Reading a mixed polar and greasy site on tail protein X

The target is tail protein X from Vibrionaceae, and the binder is a small four-helix protein of 94 residues. The site poses a mixed problem: an exposed aromatic ring and other nonpolar surface lie close to positive and negative side chains, next to a loop whose backbone can form hydrogen bonds. A good binder must cover the greasy parts without stranding the charges. All structures and outcomes here are computed, not measured, so every statement about binding is a prediction awaiting experiment.

Target sequence: MKTLYAIEGERWDTLCLRAYQMSTPSLVKSLRQHNRALASEYSFALPGGAKVAIPALPDSAIESTTIGLAPWQR

Starting binder sequence: FDPEVFAEFIVDIYDEFMKKNGKGGGNSDEGIKAFEKQLEKELSKFSLKVVKAQLDDLKAVKKSVGKKNPKAAKAIAIYIKVVEKAIAKKAKSS

The two are predicted to dock like this:
Amino acid sequence: MKTLYAIEGERWDTLCLRAYQMSTPSLVKSLRQHNRALASEYSFALPGGAKVAIPALPDSAIESTTIGLAPWQR
Amino acid sequence: FDPEVFAEFIVDIYDEFMKKNGKGGGNSDEGIKAFEKQLEKELSKFSLKVVKAQLDDLKAVKKSVGKKNPKAAKAIAIYIKVVEKAIAKKAKSS
Repeated sequence: MKTLYAIEGERWDTLCLRAYQMSTPSLVKSLRQHNRALASEYSFALPGGAKVAIPALPDSAIESTTIGLAPWQR
Repeated sequence: FDPEVFAEFIVDIYDEFMKKNGKGGGNSDEGIKAFEKQLEKELSKFSLKVVKAQLDDLKAVKKSVGKKNPKAAKAIAIYIKVVEKAIAKKAKSS
């Protein structure tokens, strides 16, 4: 599981976009569920430096968003 | 950012407060008050600059949602109201 540190005023939806290069309502919800204590204190915007746990993407999304492994190199 | 994702995100938070504050799910006034109170508390922790940026994004989402999603429109309107109040309060303090 990866960790990101929030930018001051970054929302859960914009952090989701930064973490996965995509954003969906279910991904945002998953992020908040994996970070329940933080999410209960900061429902929308996050303080700078907040430690956010980033769960792995679903397998179907991982195949389309793997930036470190170019598709043509498989 | 994606306005539709943000709109659904706002609705999810709104629904959580409505559910949390209504045994049997019935009391919309108490849920709305809890939503507003939590938002006001959170916004007090951020600078005027950050809160103003949130307002800009909320206006874009309001325009994107329009009339098609009444629950989202309601939750967004409440959020905008609280943010505008926070901006006015912070401007007086500075």

On the target, F44 is the central ring. Around it sit R11 and D13, the helix residues W12, V28, K29 and R32, and the loop from S40 to P47. The binder's helix 1 lies over F44 with F6, F9, I10 and I13, while E16 pairs with the target's R32. From helix 2, E42 hydrogen-bonds to S43 and K45 pairs with E41. F46 covers the loop, and D57 on helix 3 pairs with R11. Each design below is compared with the current lead, which at first is this starting binder.

The first design carries F6->M/L39->I, on helices 1 and 2. Its predicted affinity is about the same, so the starting binder stays the current lead. F6 touches the target's R11, D13 and F44, and M6 keeps all three. L39 rests against F44, a contact I39 does not hold steadily. Methionine is also nonpolar and sizeable, which probably explains why it substitutes well here.

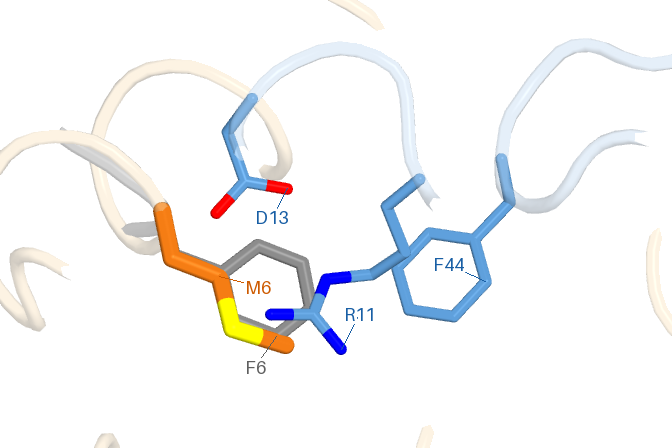
Close-up of F6->M near the target's R11, D13 and F44, with the old side chain in gray, the new one in orange and the target's residues in blue. Only one of the repeated predictions is pictured each time, with dashes for its possible hydrogen bonds; the text goes by what most predictions agree on, which may be fewer bonds.

The next design combines V5->A/E16->D/E42->D. It ranks worse, and the current lead is unchanged. A5 still meets the target's S23 but loses T24. D16 no longer reaches R32, which E16 held in a salt bridge. D42 hydrogen-bonds to the backbone of S43 and F44, but gives up the contacts E42 made with E41 and Y42 and the bond to the S43 side chain. Aspartate has the same charge as glutamate on a shorter side chain, so lost reach is a likely contributor, though the three edits cannot be separated.

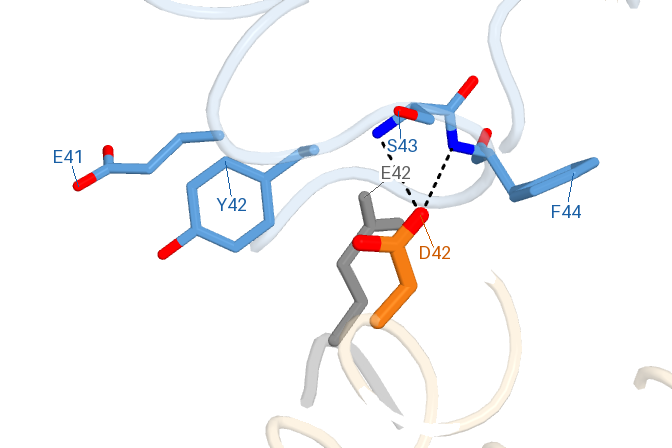
Close-up of E42->D near the target's E41, Y42, S43 and F44.

Another pair is F6->N/E42->I. This design is computed to be far less favorable, and it is not carried forward. N6 hydrogen-bonds to the target's D13 but leaves R11 and F44. I42 still lies against Y42 and S43, and now F44, yet it cannot make the hydrogen bonds to S43 that E42 made. A plausible reading is that polarity was lost where the loop wants it and added where F44 wants a nonpolar partner; the pair does not show which matters more.

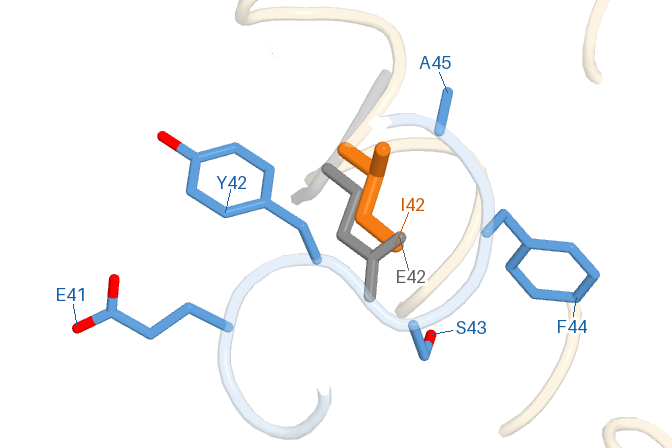
Close-up of E42->I near the target's E41, Y42, S43, F44 and A45.

Now come F6->M/E8->Q/Q54->F, on helices 1 and 3. This design is expected to be a stronger binder and becomes the current lead. M6 again keeps R11, D13 and F44, and Q8 stays against the target's P25 as E8 did. The largest change is at position 54: Q54 touches R11, while F54 covers G9, F44 and A45. An added aromatic surface over F44 may well help, but the gain belongs to all three edits together.

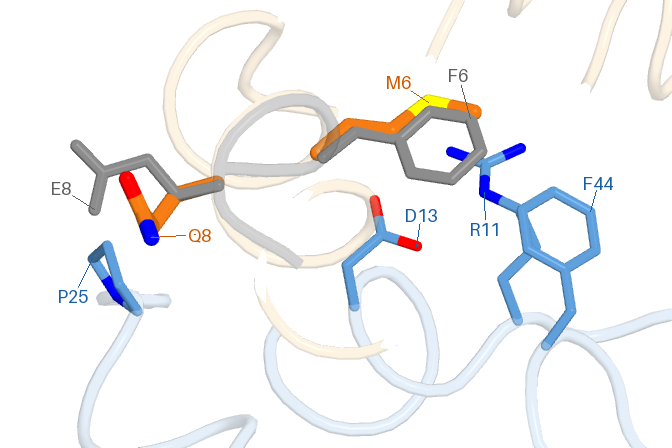
Close-up of F6->M/E8->Q near the target's R11, D13, P25 and F44.

On that background, the next design makes F1->W/Q38->K. It ranks better and is the new current lead. F1, in the loop before helix 1, only grazes the target's R11, D13, T14 and L17; W1 settles against T14. Q38 has just a slight contact with S40, whereas K38 hydrogen-bonds to the S40 backbone. Both changes firm up weak contacts, which may be why the pair helps, but neither is tested alone.

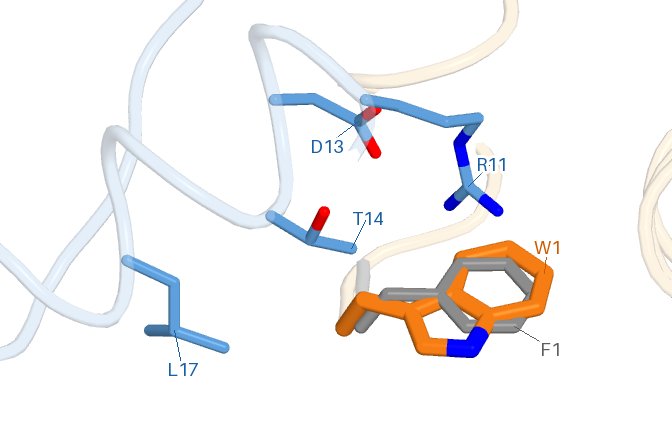
Close-up of F1->W near the target's R11, D13, T14 and L17.

The design with M6->A/V83->L trims helix 1 and enlarges a side chain on helix 4. Predicted affinity barely moves, and the current lead stays. A6 loses F44 and keeps only a faint touch on R11 and D13. Position 83 has no steady target contact with either residue. Elsewhere, the binder's L58 comes to rest on F44, which perhaps makes up for some of the lost nonpolar contact.

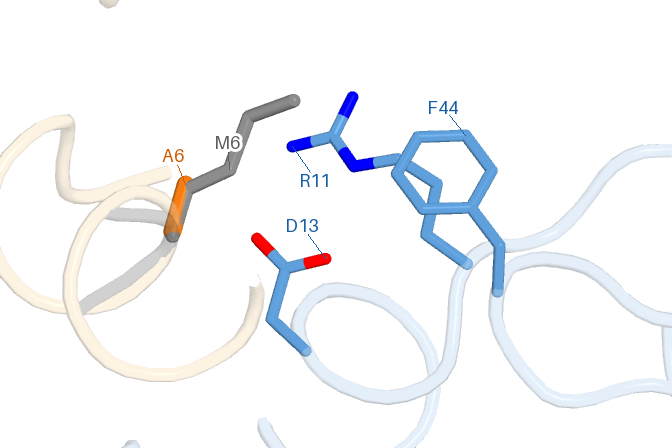
Close-up of M6->A near the target's R11, D13 and F44.

M6->R/F46->H/V83->A are tried together next. The result is a far weaker predicted binder, and the current lead is kept. R6 forms a salt bridge with the target's D13 but sits close to R11, which has the same charge, and it loses F44. H46 keeps Y42, A45, L46 and P47 and hydrogen-bonds to the A45 backbone, but drops E8 and G9. Crowding two positive charges together is a likely cost, though the histidine edit may share the blame.

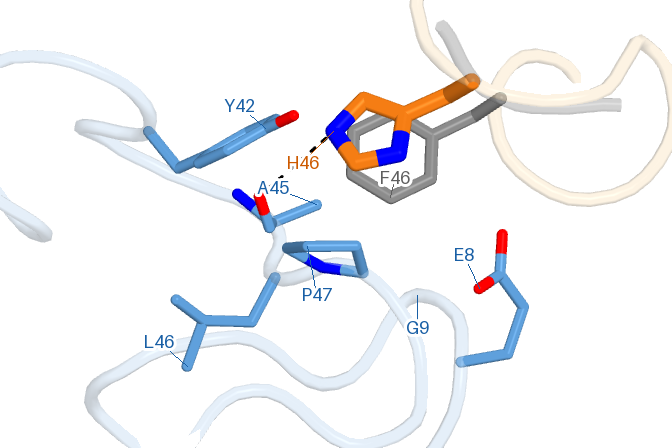
Close-up of F46->H near the target's E8, G9, Y42, A45, L46 and P47.

Two acidic residues are replaced in E42->R/D57->S. This design ranks far worse, so nothing is carried forward. In the current lead, E42 hydrogen-bonds to S43 and D57 pairs with the target's R11. The model does not place the new design reliably at the site, so its new contacts cannot be read. Losing the negative partner of R11 is one plausible cost, but the two edits are not separated.

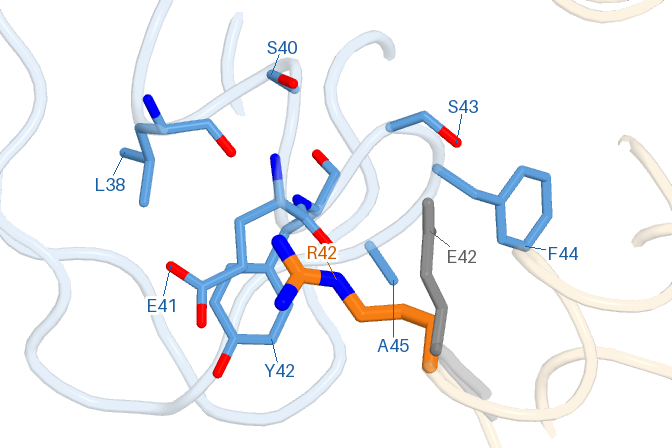
Close-up of E42->R, laid onto the earlier design's pose, near the target's L38, S40, E41, Y42, S43, F44 and A45.

The following design has K45->E/F54->S. It is expected to be a weaker binder, and the current lead remains. K45 makes a salt bridge with the target's E41; E45 cannot, though it stays on Y42 and gains a hydrogen bond to it. F54 covers G9, F44 and A45, while S54 only brushes F44. One edit swaps an attractive charge for a like one and the other removes an aromatic ring, and either could account for the drop.

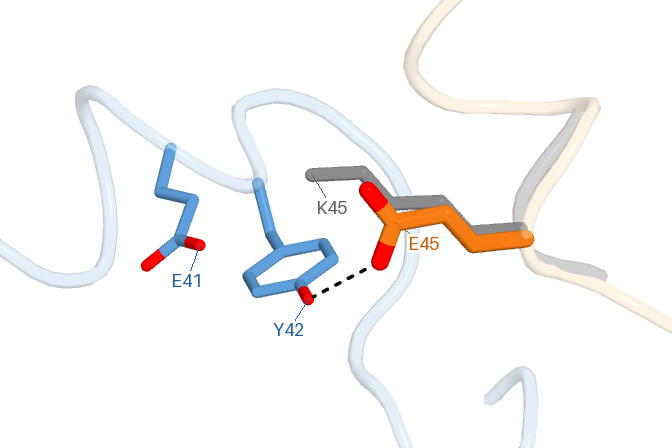
Close-up of K45->E near the target's E41 and Y42.

E42->R returns in E42->R/V50->I/D57->Y. Computed binding is far less favorable, and the design is set aside. V50 on helix 3 has only light contact with the target's E8 and G9, so the larger stakes are probably the hydrogen bonds of E42 and the salt bridge of D57. Again the predicted placement is too uncertain to say what the new side chains do. Arginine at 42 has now appeared twice, each time with D57 also changed.

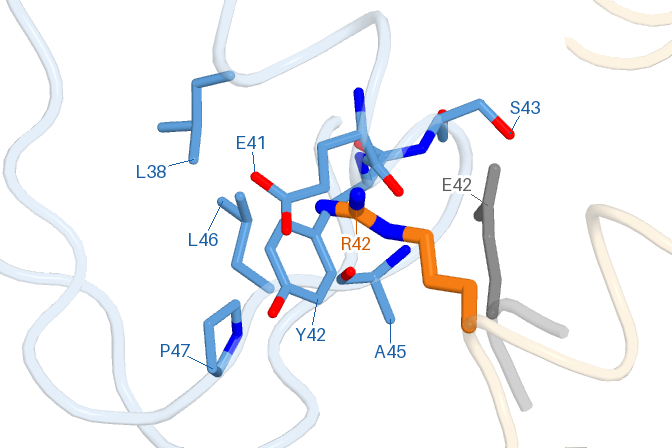
Close-up of E42->R, laid onto the earlier design's pose, near the target's L38, E41, Y42, S43, A45, L46 and P47.

Three edits near the start of the binder follow: W1->N/F9->N/I13->V. The design ranks about level with the current lead, which is retained. N1 touches D13, T14 and L17 only lightly. F9 lies against the target's W12, D13, V28, R32 and F44; N9 keeps V28 and hydrogen-bonds to R32. V13 holds S43, gains R32 and loses F44. So much lost contact might be expected to cost more, and the contacts do not fully explain why it doesn't.

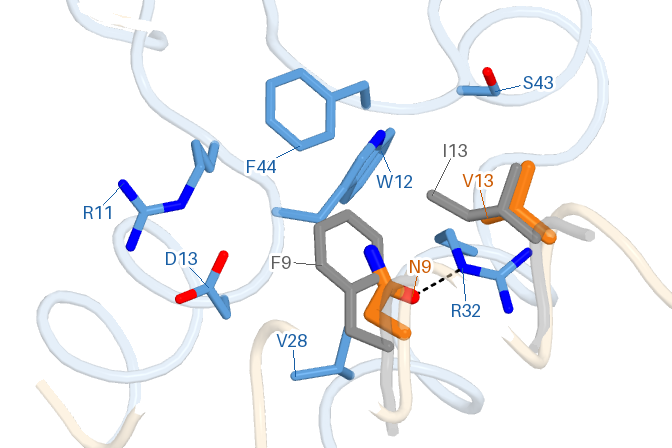
Close-up of F9->N/I13->V near the target's R11, W12, D13, V28, R32, S43 and F44.

In F9->L/I13->D/K38->S, the same stretch of helix 1 changes along with helix 2. Predicted affinity is lower, and the current lead stands. L9 keeps W12, D13, R32 and F44 but loses V28. D13 of the binder hydrogen-bonds to the target's S43 and gives up F44. S38 no longer reaches the S40 backbone. A charge placed where a nonpolar residue had met F44 is a likely penalty, with the shortened side chain at 38 another candidate.

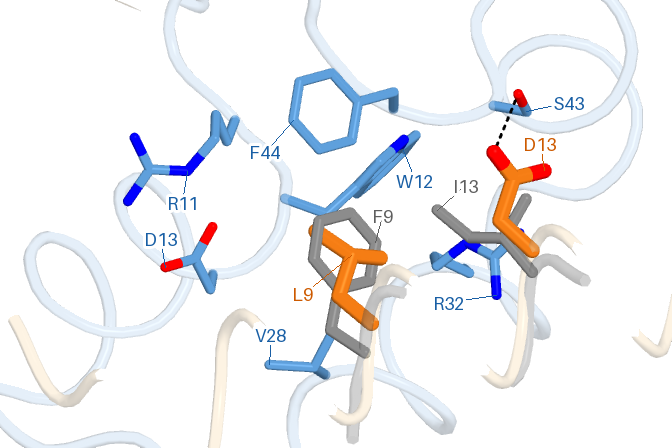
Close-up of F9->L/I13->D near the target's R11, W12, D13, V28, R32, S43 and F44.

The pair E16->I/F54->A comes next. It ranks worse and is not kept. E16 has a salt bridge with the target's R32, which I16 merely grazes. A54 keeps only a trace of F44 and loses G9 and A45. New hydrogen bonds from K38 and E42 to the loop backbone do not rescue the design. Losing a charge partner and an aromatic surface together fits the result, without dividing the cost between them.

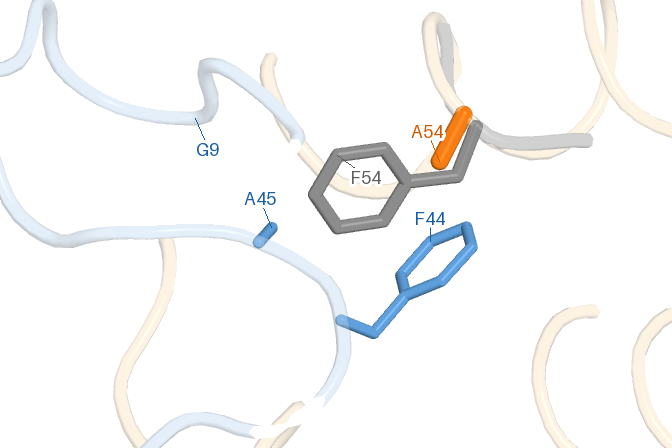
Close-up of F54->A near the target's G9, F44 and A45.

F9->Y/I13->V/E42->I join helix 1 edits to one on helix 2. The design is computed to be far less favorable than the current lead, which holds its place. Y9 keeps W12, D13, V28 and F44 and hydrogen-bonds to the F44 backbone, but loses R32. V13 has only light contact with R32 and S43. I42 keeps Y42 alone, without the hydrogen bonds to S43. Those missing bonds are a reasonable suspect, since valine at 13 also appears in a design that holds level.

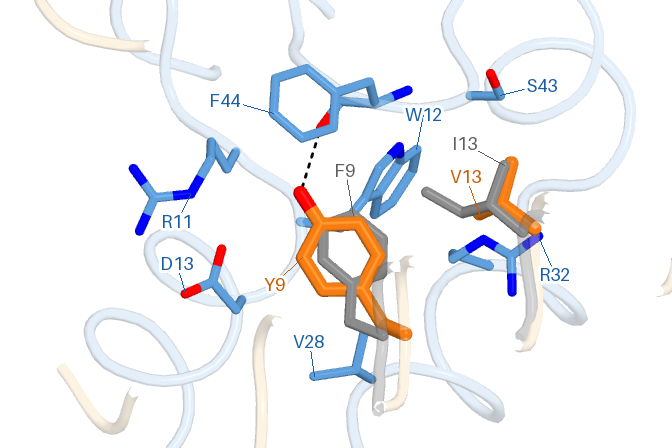
Close-up of F9->Y/I13->V near the target's R11, W12, D13, V28, R32, S43 and F44.

At the binder's front end, the next edits are W1->S/E4->D. This design ranks far better and becomes the current lead. Yet S1 makes less contact than W1: it gives up its hold on the target's T14 for a faint touch on R11, D13, T14 and L17. Position 4 has no steady target contact before or after. The contacts therefore do not explain the large gain, and the two edits are not separated.

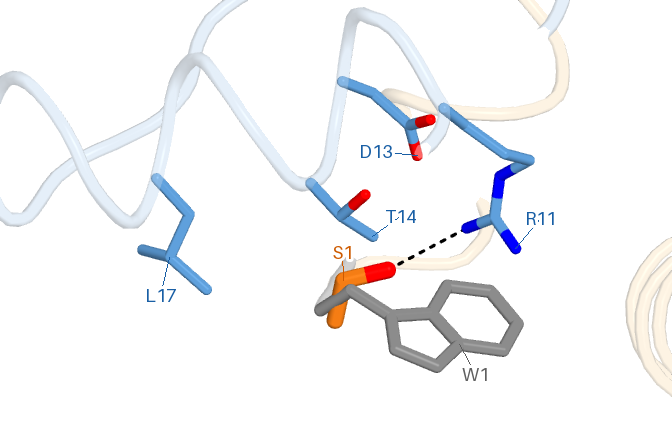
Close-up of W1->S near the target's R11, D13, T14 and L17.

N27->S/K68->R alter two binder loops. Predicted affinity is essentially unchanged, so the current lead stays. Neither position steadily touches the target before or after, and K68->R keeps the positive charge. Little change is what one would expect from mild edits away from the interface.

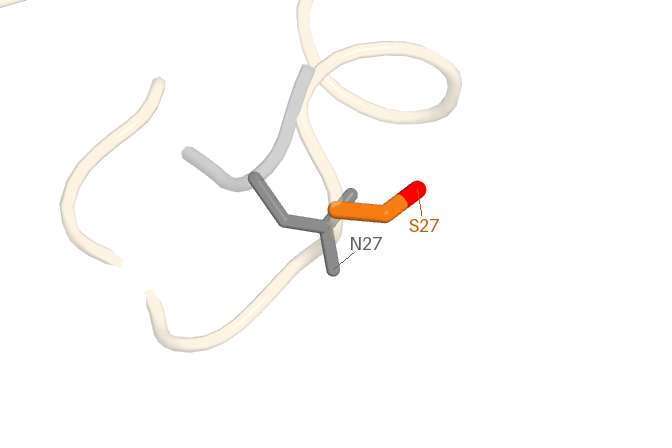
Close-up of N27->S, where no target residue is close enough to be drawn.

M6->D/D12->Y exchange two side chains on helix 1. The design is expected to be a far weaker binder and is not carried forward. D6 forms a salt bridge with the target's R11 but lies close to D13, which shares its charge, and it loses F44. Y12 rests on V28 and K29 but cannot keep the salt bridge D12 made with K29. Unfavorable charge placement at both positions is a likely cause, in unknown proportions.

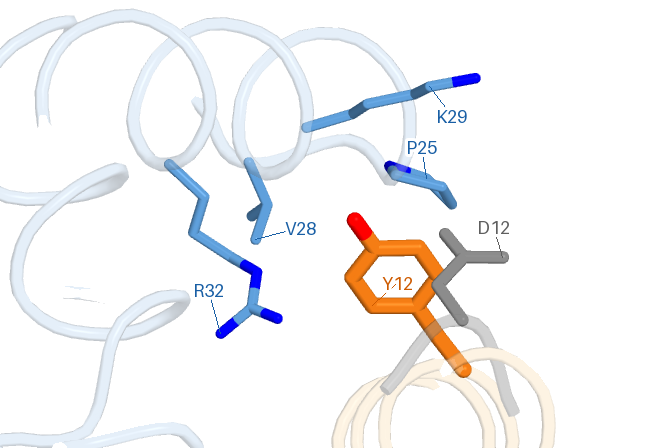
Close-up of D12->Y near the target's P25, V28, K29 and R32.

The best design overall is therefore the one that brought in W1->S/E4->D. Relative to the starting binder it carries F1->S/E4->D/F6->M/E8->Q/Q38->K/Q54->F, and its predicted affinity is far higher.

Final binder sequence: SDPDVMAQFIVDIYDEFMKKNGKGGGNSDEGIKAFEKKLEKELSKFSLKVVKAFLDDLKAVKKSVGKKNPKAAKAIAIYIKVVEKAIAKKAKSS

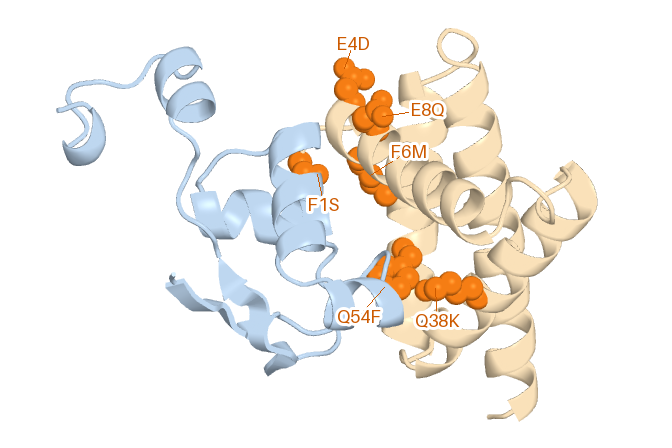
The whole final complex, with the target in pale blue, the binder in pale orange, and the side chains that differ from the start as orange spheres.

What does this target want from a binder? The predictions favor a nonpolar surface over F44, ringed by charges that match their partners. At position 6, methionine and phenylalanine serve about equally and alanine is tolerated, while asparagine, arginine and aspartate appear only in designs that fare far worse, always beside other edits. With R11 and D13 both nearby, a charge at 6 that suits one sits close to its like in the other. At 54, phenylalanine is favored; serine and alanine both come with losses. F46 is worth keeping over the loop, though its one replacement was tested in company.

Position 42 favors glutamate, which hydrogen-bonds to S43: aspartate, isoleucine and arginine all occur in weaker predicted designs, though never alone. Keeping D57 opposite R11, E16 opposite R32, D12 opposite K29 and K45 opposite E41 is the cautious choice, because every design that breaks one of these pairs ranks worse, again with other edits present. Lysine at 38 suits the S40 backbone.

Some positions call for modesty. F9 touches much of the site, yet a design with asparagine there holds level, so broad contact does not prove importance. Valine is tolerated at 13 in that same design, while aspartate there accompanies a loss. Serine at 1 with aspartate at 4 brings a large predicted gain that the contacts leave unexplained. Above all, avoid placing like charges together, burying polar groups against F44, or shortening a side chain that must reach its partner.